# A nanobody against a Desulfonatronum nucleotidyltransferase

How do you grip a surface where oily side chains lie right beside charged and polar ones? Our target, a nucleotidyltransferase family protein from Desulfonatronum, poses that problem. The site spans helix, strand and loop, and mixes tryptophan, phenylalanine and methionine with arginine, lysine and glutamine.

The target: MIEATTIDPATMQRYRETAKRRFDALARQRDERRTKAWEVAHAAGELLRRRFHARMVWVFGSLLQDGLFHDHSDVDVAALGLRQEDILKAVAAVTSLDSDISVDLVIFEDAPKSLRQIIQAEGRPV

The starting nanobody: QVQLVESGGGLVQVGGSLRLSCVVSGSDFEYRPIGWYRQAPGKRREMVADIGIFDDTNYAGSVKGRFTISRDNAKKTSYLQMNNVKPEDTGVYYCRLGGYESYWGQGTQVTVSS

Co-folded model of the target and the binder:
């Protein structure tokens, strides 16, 4: 006999409390990763300017937008003024900054016009 | 402190020409896009033209072929050359220094008379 189950109010409240705690924990984990991503972005900016002499470095893309930076998101960085002979070394250096957070380096001079416009309009200097 | 000062506005006859200037101080001008916007009475402020750090330009359809935006990084100045002006070009013209944070000038009045 399958009884029609009426969940008592106390059991129902425990379900809601458990769901809230799980939601809050996932939100904290996402916030912590976002904070680390910003640390990596700033390190990339410093590295590109000091070691590779970039004239400007921007962060753009999902890191700048609340709620759009996910567990598999890259940190999008653009650099202006890298020498052609240094590009591969610069890419290798920024991708080695963190084992979890990936950096996607865009060479500003080589980017499509539409992407250059987005970077200039929305990118945050680092 | 970043400051933008527009100049060159005034009265101009239909079909005439006018050159606006925007001098920028207190910023890394050469690494920011700069643009011109205008606002007619009772209307929203609208984009007229902008120019990027790689000198890529964009124009509103209503001014294409008549207006030219340029920049001089040494003087930290943007220019808007307005040719063949029309009555609908009347308004207050503002320059904007763009980027993650943007800055506006106080505006210069352009009045096109017939």
């Amino acid at each position: 006999m399958i009884e029609a189950t009426t969940i008592d109010p106390a059991t129902m409240q425990r379900y809601r409390e458990t769901a809230k705690r799980r939601f809050d924990a996932l939100a904290r984990q996402r916030d912590e990763r976002r904070t680390k991503a910003w640390e990596v972005a700033h390190a990339a900016g410093e590295l590109l300017r000091r070691r590779f002499h970039a004239r400007m470095v921007w962060v753009f893309g999902s890191l700048l937008q609340d709620g759009l930076f996910h567990d598999h998101s890259d940190v999008d960085v653009a650099a202006l003024g890298l020498r052609q002979e240094d590009i591969l070394k610069a890419v290798a250096a920024v991708t080695s900054l963190d084992s979890d957070i990936s950096v996607d380096l865009v060479i500003f001079e080589d980017a499509p016009k539409s992407l250059r416009q987005i970077i200039q309009a929305e990118g945050r200097p680092v | 402190q970043v400051q933008l000062v527009e100049s060159g506005g005034g009265l101009v006859q239909v079909g005439g020409s006018l050159r606006l200037s925007c001098v920028v101080s207190g910023s890394d001008f050469e690494y920011r896009p700069i643009g011109w916007y205008r606002q007619a009475p009772g209307k929203r402020r609208e984009m007229v033209a902008d120019i990027g750090i790689f000198d890529d330009t964009n124009y509103a359809g209503s001014v294409k072929g008549r207006f030219t935006i340029s920049r001089d990084n040494a003087k930290k100045t943007s220019y808007l050359q307005m040719n063949n002006v029309k009555p609908e070009d009347t308004g207050v013209y503002y320059c904007r220094l763009g980027g993650y944070e943007s800055y506006w000038g106080q505006g210069t009045q352009v009045t096109v008379s017939s």

Numbering runs sequentially along each chain, without an antibody scheme. Every structure and outcome here comes from computer prediction, and nothing is measured at the bench. Each variant makes one swap in the binder and is compared with the baseline, the best design so far.

## The target's helix, from Gln117 to Ala121

We begin with P33L, in CDR1, where the proline rests against the target's Gln120. Predicted affinity increases, and this variant becomes the baseline. Leucine reaches Ala121 as well as Gln120. Elsewhere, the binder's Asp50 gains a hydrogen bond to Gln117, Phe54 meets Phe108, and Gly99 bonds backbone to backbone with Gln120. The benefit may come from the whole interface settling differently.

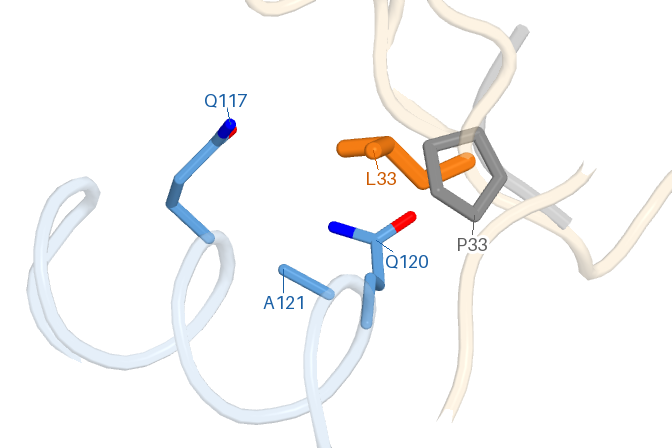
The binder's P33L swap near the target's Gln117, Gln120 and Ala121, with the old side chain gray, the new one orange and target residues blue. Dashes in these pictures mark polar contacts in a single prediction; the text counts only contacts that most of the models share.

Now look at N58I, in CDR2, where the asparagine only grazes the target's Lys113 and Gln117. The prediction is essentially no change in binding, so the baseline stays. Isoleucine lies against Gln117, as the binder's Leu33 now does too, but extra contact with this polar side chain seems to buy little.

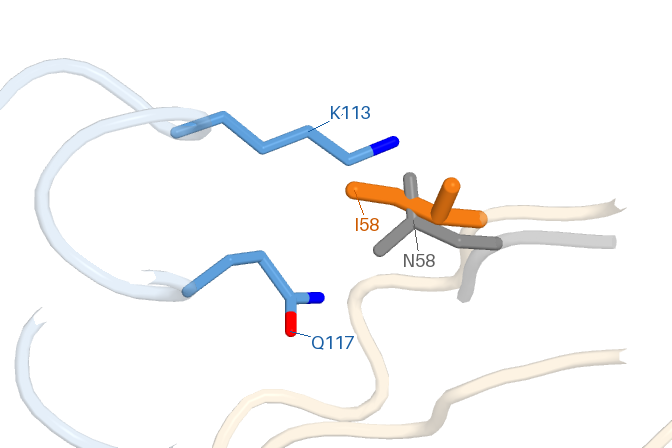
N58I beside the target's Lys113 and Gln117.

N58D gives that same lightly engaged asparagine's position a negative charge. What it produces, in the model, is about the same binding, and we keep Asn58. The aspartate just brushes Gln117 and forms no salt bridge with Lys113, which suggests a tolerant, peripheral position.

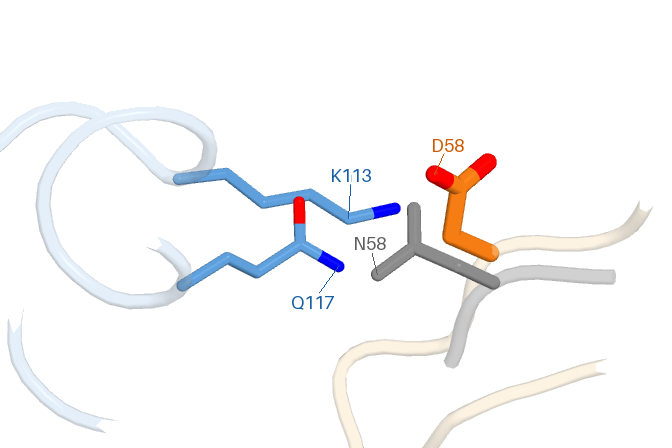
N58D beside the target's Lys113 and Gln117.

G99H takes us to CDR3, where the glycine's backbone hydrogen-bonds to the backbone of the target's Gln120 and Ala121. Carrying this swap, the binder is predicted to bind far worse than the baseline. No reliable complex emerges, so we have no new contacts to inspect. Plausibly, such a close approach leaves no room for a ring.

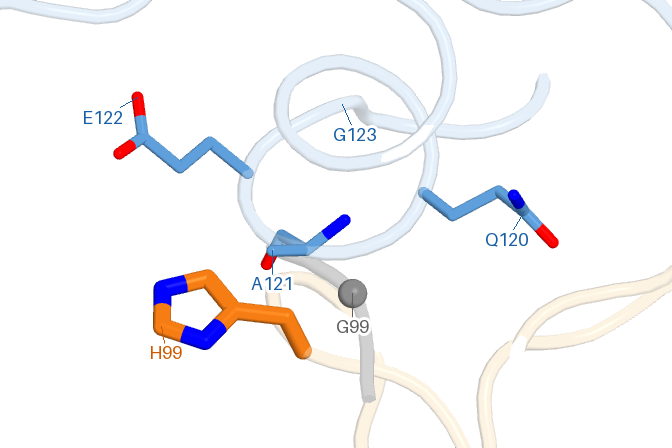
G99H near the target's Gln120, Ala121, Glu122 and Gly123.

## From the target's Phe108 to Arg124

D56G removes a CDR2 aspartate that leans on the target's Lys113 and forms a salt bridge with Arg116. In the calculation, this appears to compromise binding severely, and the binder can no longer be placed with confidence. Losing a negative charge beside these positive residues is the likely cause, although glycine may also loosen the loop.

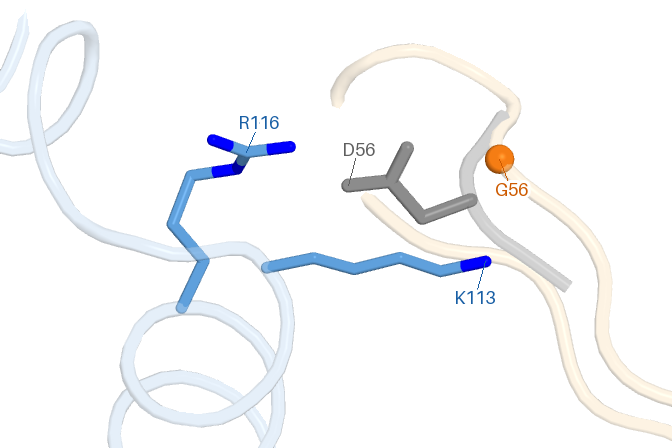
D56G beside the target's Lys113 and Arg116.

Nearby, F54Y adds a hydroxyl to a ring that touches the target's Leu80, Phe108, Glu109 and Arg116. Predicted affinity decreases. Tyrosine loses Arg116 while keeping the other contacts. Perhaps the longer, more polar side chain cannot sit as comfortably in this partly hydrophobic patch.

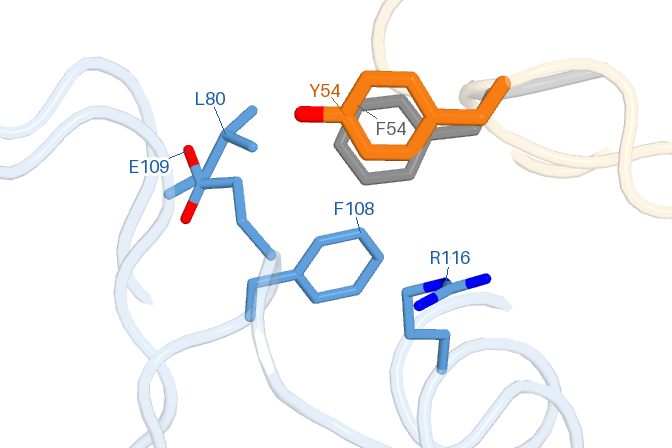
F54Y among the target's Leu80, Phe108, Glu109 and Arg116.

Consider L33T, which replaces the leucine lying against the target's Gln120 and Ala121. The predicted call is a large drop in binding, with no trustworthy pose. Threonine is short, polar and branched close to the backbone, so it may supply neither leucine's nonpolar reach nor proline's rigid shape.

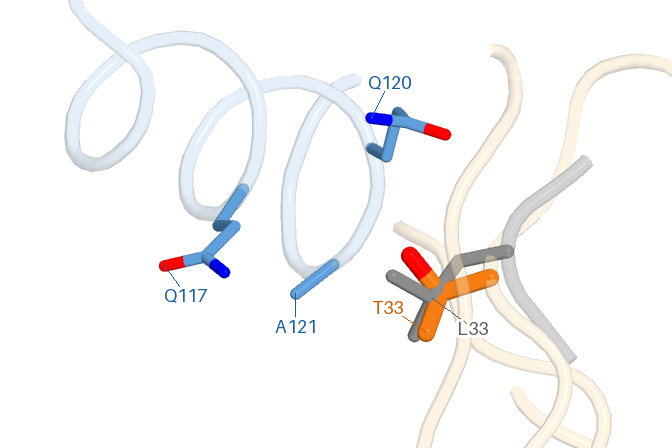
L33T near the target's Gln117, Gln120 and Ala121.

With Y100E we return to CDR3. This tyrosine contacts the target's Leu64 and Arg124, while its backbone hydrogen-bonds to that of Glu122 and Gly123. What the swap produces is weaker predicted binding. Yet glutamate keeps those contacts and adds a salt bridge to Arg124. The contacts alone don't explain this; an exposed charge pair may simply be worth less than a broad aromatic face.

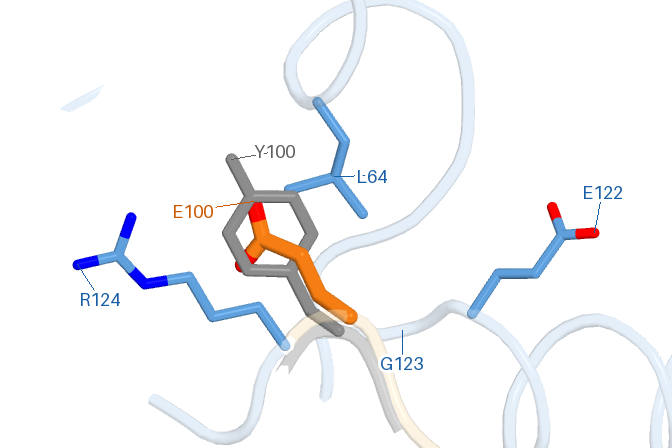
Y100E with the target's Leu64, Glu122, Gly123 and Arg124.

## The target's strands and helical face

Y31L changes a CDR1 tyrosine that spreads across the target's strand residues Arg55, Met56 and Leu80. Carrying it, the binder is expected to bind better, and we take it as the baseline. Leucine touches only Met56, and the binder's Thr57 loses a backbone hydrogen bond to Lys113. Leucine is a natural partner for methionine, but these reduced contacts offer no clear explanation for the gain.

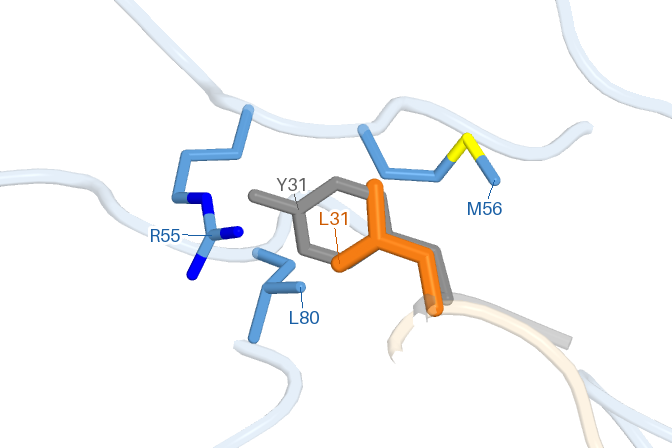
Y31L against the target's Arg55, Met56 and Leu80.

D56S puts a small, neutral hydrogen bonder in place of the aspartate that engages the target's Lys113 and Arg116. According to the model, binding suffers badly, and no convincing complex forms. Serine is less flexible than glycine and still fails, which points toward the missing carboxylate.

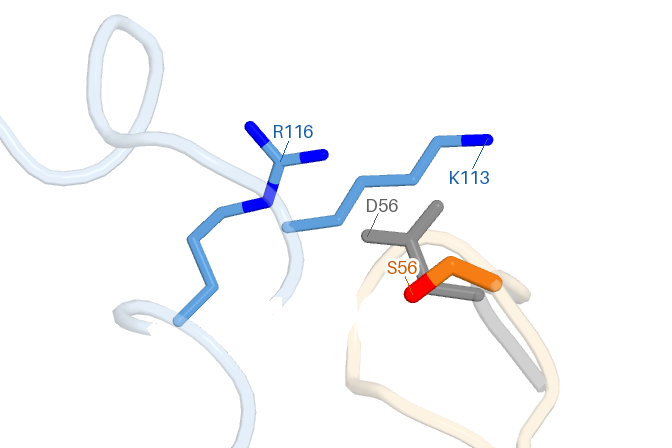
D56S, laid onto the earlier design's pose, beside the target's Lys113 and Arg116.

G99F revisits the glycine whose backbone pairs with the target's Gln120 and Ala121. Computed affinity falls sharply. The ring contacts Ala121 and Glu122, but the glycine's hydrogen bonds are gone. So are those from the binder's Asp50 to Gln117, Arg96 to the Ala121 backbone, and Tyr100 to the Glu122 backbone. As with histidine, bulk here probably pries the surfaces apart.

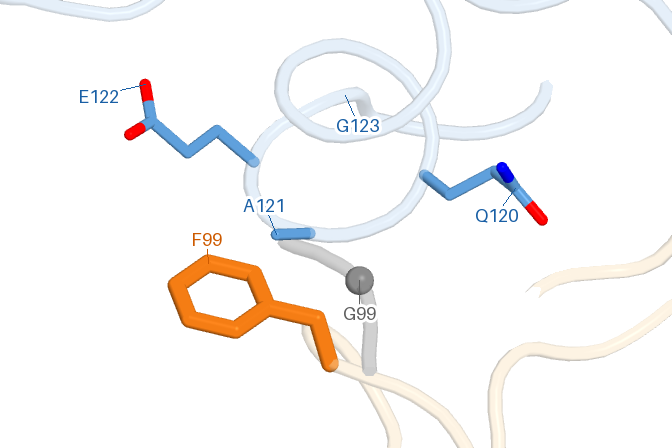
G99F near the target's Gln120, Ala121, Glu122 and Gly123.

Next is F54L, at the ring bordered by the target's Leu80, Phe108, Glu109 and Arg116. The prediction is enhanced binding, so the swap joins the baseline. Leucine retains Phe108 and Arg116. The binder's Ile53 shifts from Leu80 to Trp58, Thr57 regains its bond to Lys113, and Asn58 hydrogen-bonds to Gln117, though Arg96 loses its bond to Ala121. Taken with the tyrosine result, this suggests that a compact hydrophobe lets CDR2 seat better.

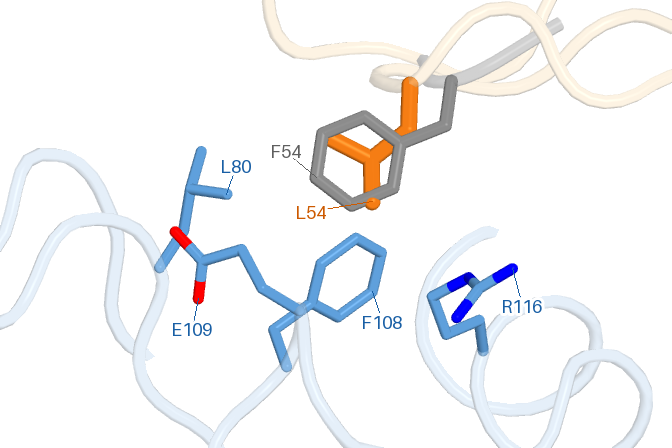
F54L among the target's Leu80, Phe108, Glu109 and Arg116.

## The target's Gln120 and its surroundings

L33P restores the original proline in place of the leucine touching the target's Gln120 and Ala121. What it produces is tighter predicted binding, and it becomes the baseline. Proline keeps only Gln120. The binder's Asp50 loses its bond to Gln117, and Gly99 its backbone bonds to Gln120 and Ala121, while Tyr100 gains contact with Gly123 and Pro125. Why the reversal? Positions 31 and 54 now hold leucines, so the preference at 33 apparently depends on the rest of the interface.

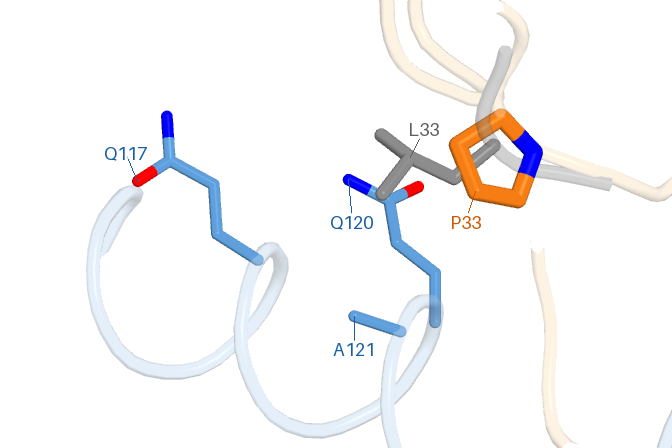
L33P near the target's Gln117, Gln120 and Ala121.

D56R reverses the charge of the aspartate facing the target's Lys113 and Arg116. Carrying it, the binder is predicted to bind far worse, and the model finds no dependable arrangement. Repulsion is likely, but since glycine and serine also fail, losing the aspartate may be enough.

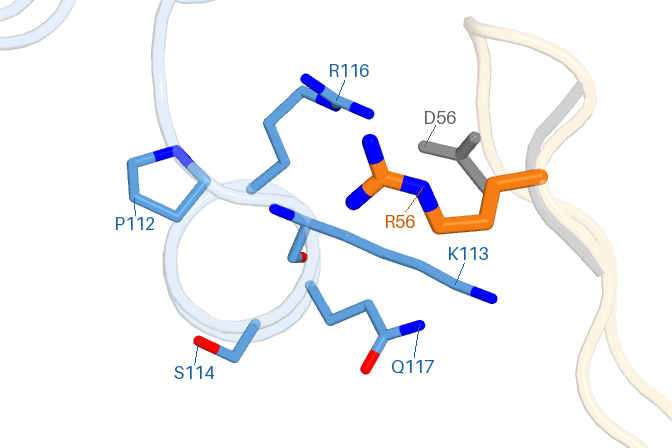
D56R, laid onto the earlier design's pose, near the target's Lys113, Arg116 and Gln117.

Y100N shortens the tyrosine that now lies along the target's loop at Gly123, Arg124 and Pro125. In the prediction, this appears to compromise binding. Asparagine reaches only Pro125. Together with the glutamate variant, that suggests the loop favors a broad ring over a smaller polar group.

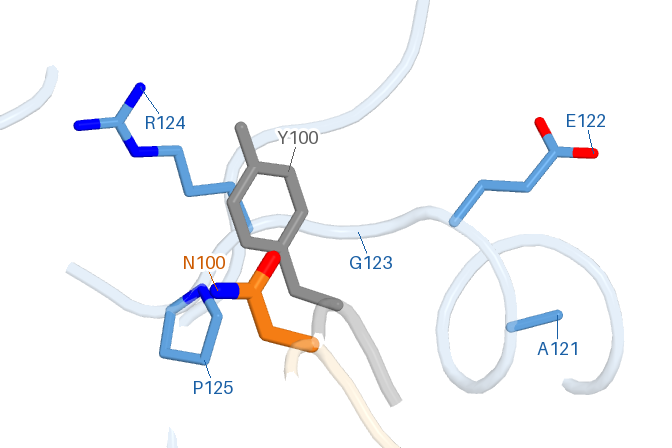
Y100N along the target's loop at Gly123, Arg124 and Pro125.

P33R places a long, charged side chain where proline meets the target's Gln120. Modelled affinity decreases. Arginine still touches Gln120, so the contacts say little. It may give up proline's rigidity and bring in a charge without finding a partner.

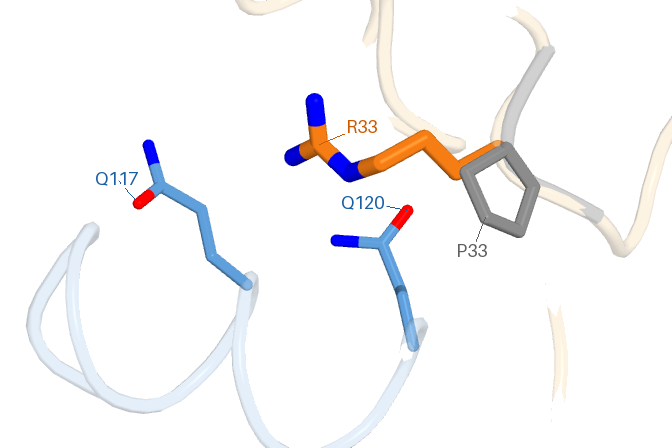
P33R near the target's Gln117 and Gln120.

Look now at I53F, in CDR2. The isoleucine nestles against the target's Trp58, Phe108 and Gln120, with a backbone hydrogen bond to Gln120. The predicted call is much weaker binding. Phenylalanine preserves all of that and adds Leu80, so lost contacts are not the explanation. The ring may be too large to fit without strain.

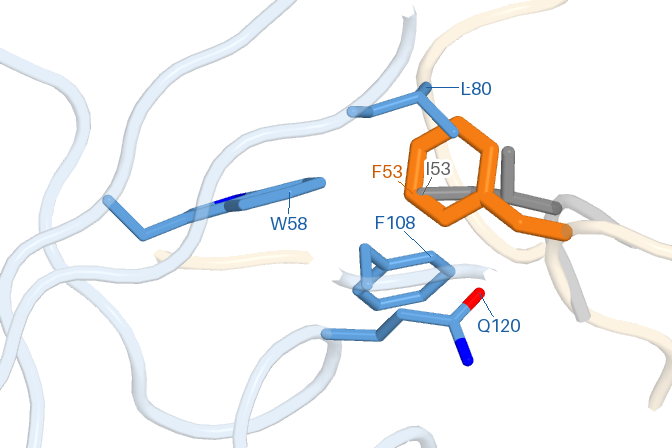
I53F among the target's Trp58, Leu80, Phe108 and Gln120.

## The whole interface

The best design is the baseline reached with L33P, and it differs from the start only by Y31L and F54L. Its modelled interface is confident, and its predicted binding is far better than the starting nanobody's.

Its sequence: QVQLVESGGGLVQVGGSLRLSCVVSGSDFELRPIGWYRQAPGKRREMVADIGILDDTNYAGSVKGRFTISRDNAKKTSYLQMNNVKPEDTGVYYCRLGGYESYWGQGTQVTVSS

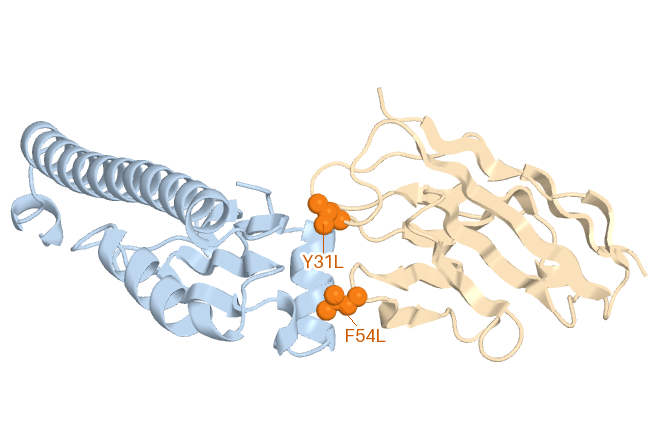
The final complex, with the target pale blue, the binder pale orange and the side chains that differ from the start as orange spheres.

So what does this target want? The predictions favor moderately sized aliphatic side chains on the binder: Leu31 against the target's Arg55 and Met56, Ile53 against Trp58, Phe108 and Gln120, and Leu54 against Phe108, Glu109 and Arg116. Aromatic rings fare worse at all three positions.

They also favor the binder's Asp56, salt-bridged to Arg116 beside Lys113, where neutral and positive replacements are very costly. In CDR3, they favor a tiny Gly99 and an aromatic Tyr100 across the target's Gly123 to Pro125, so avoid bulk at 99 and smaller polar groups at 100.

At the binder's position 33, facing Gln120, the predictions prefer proline or leucine according to context, with proline ahead once Leu31 and Leu54 are present; threonine and arginine do poorly. Its Asn58 ends up hydrogen-bonded to Gln117, but tolerates swaps in the earlier setting where they are tried. Throughout, the predictions seem to reward a good fit more than an added contact.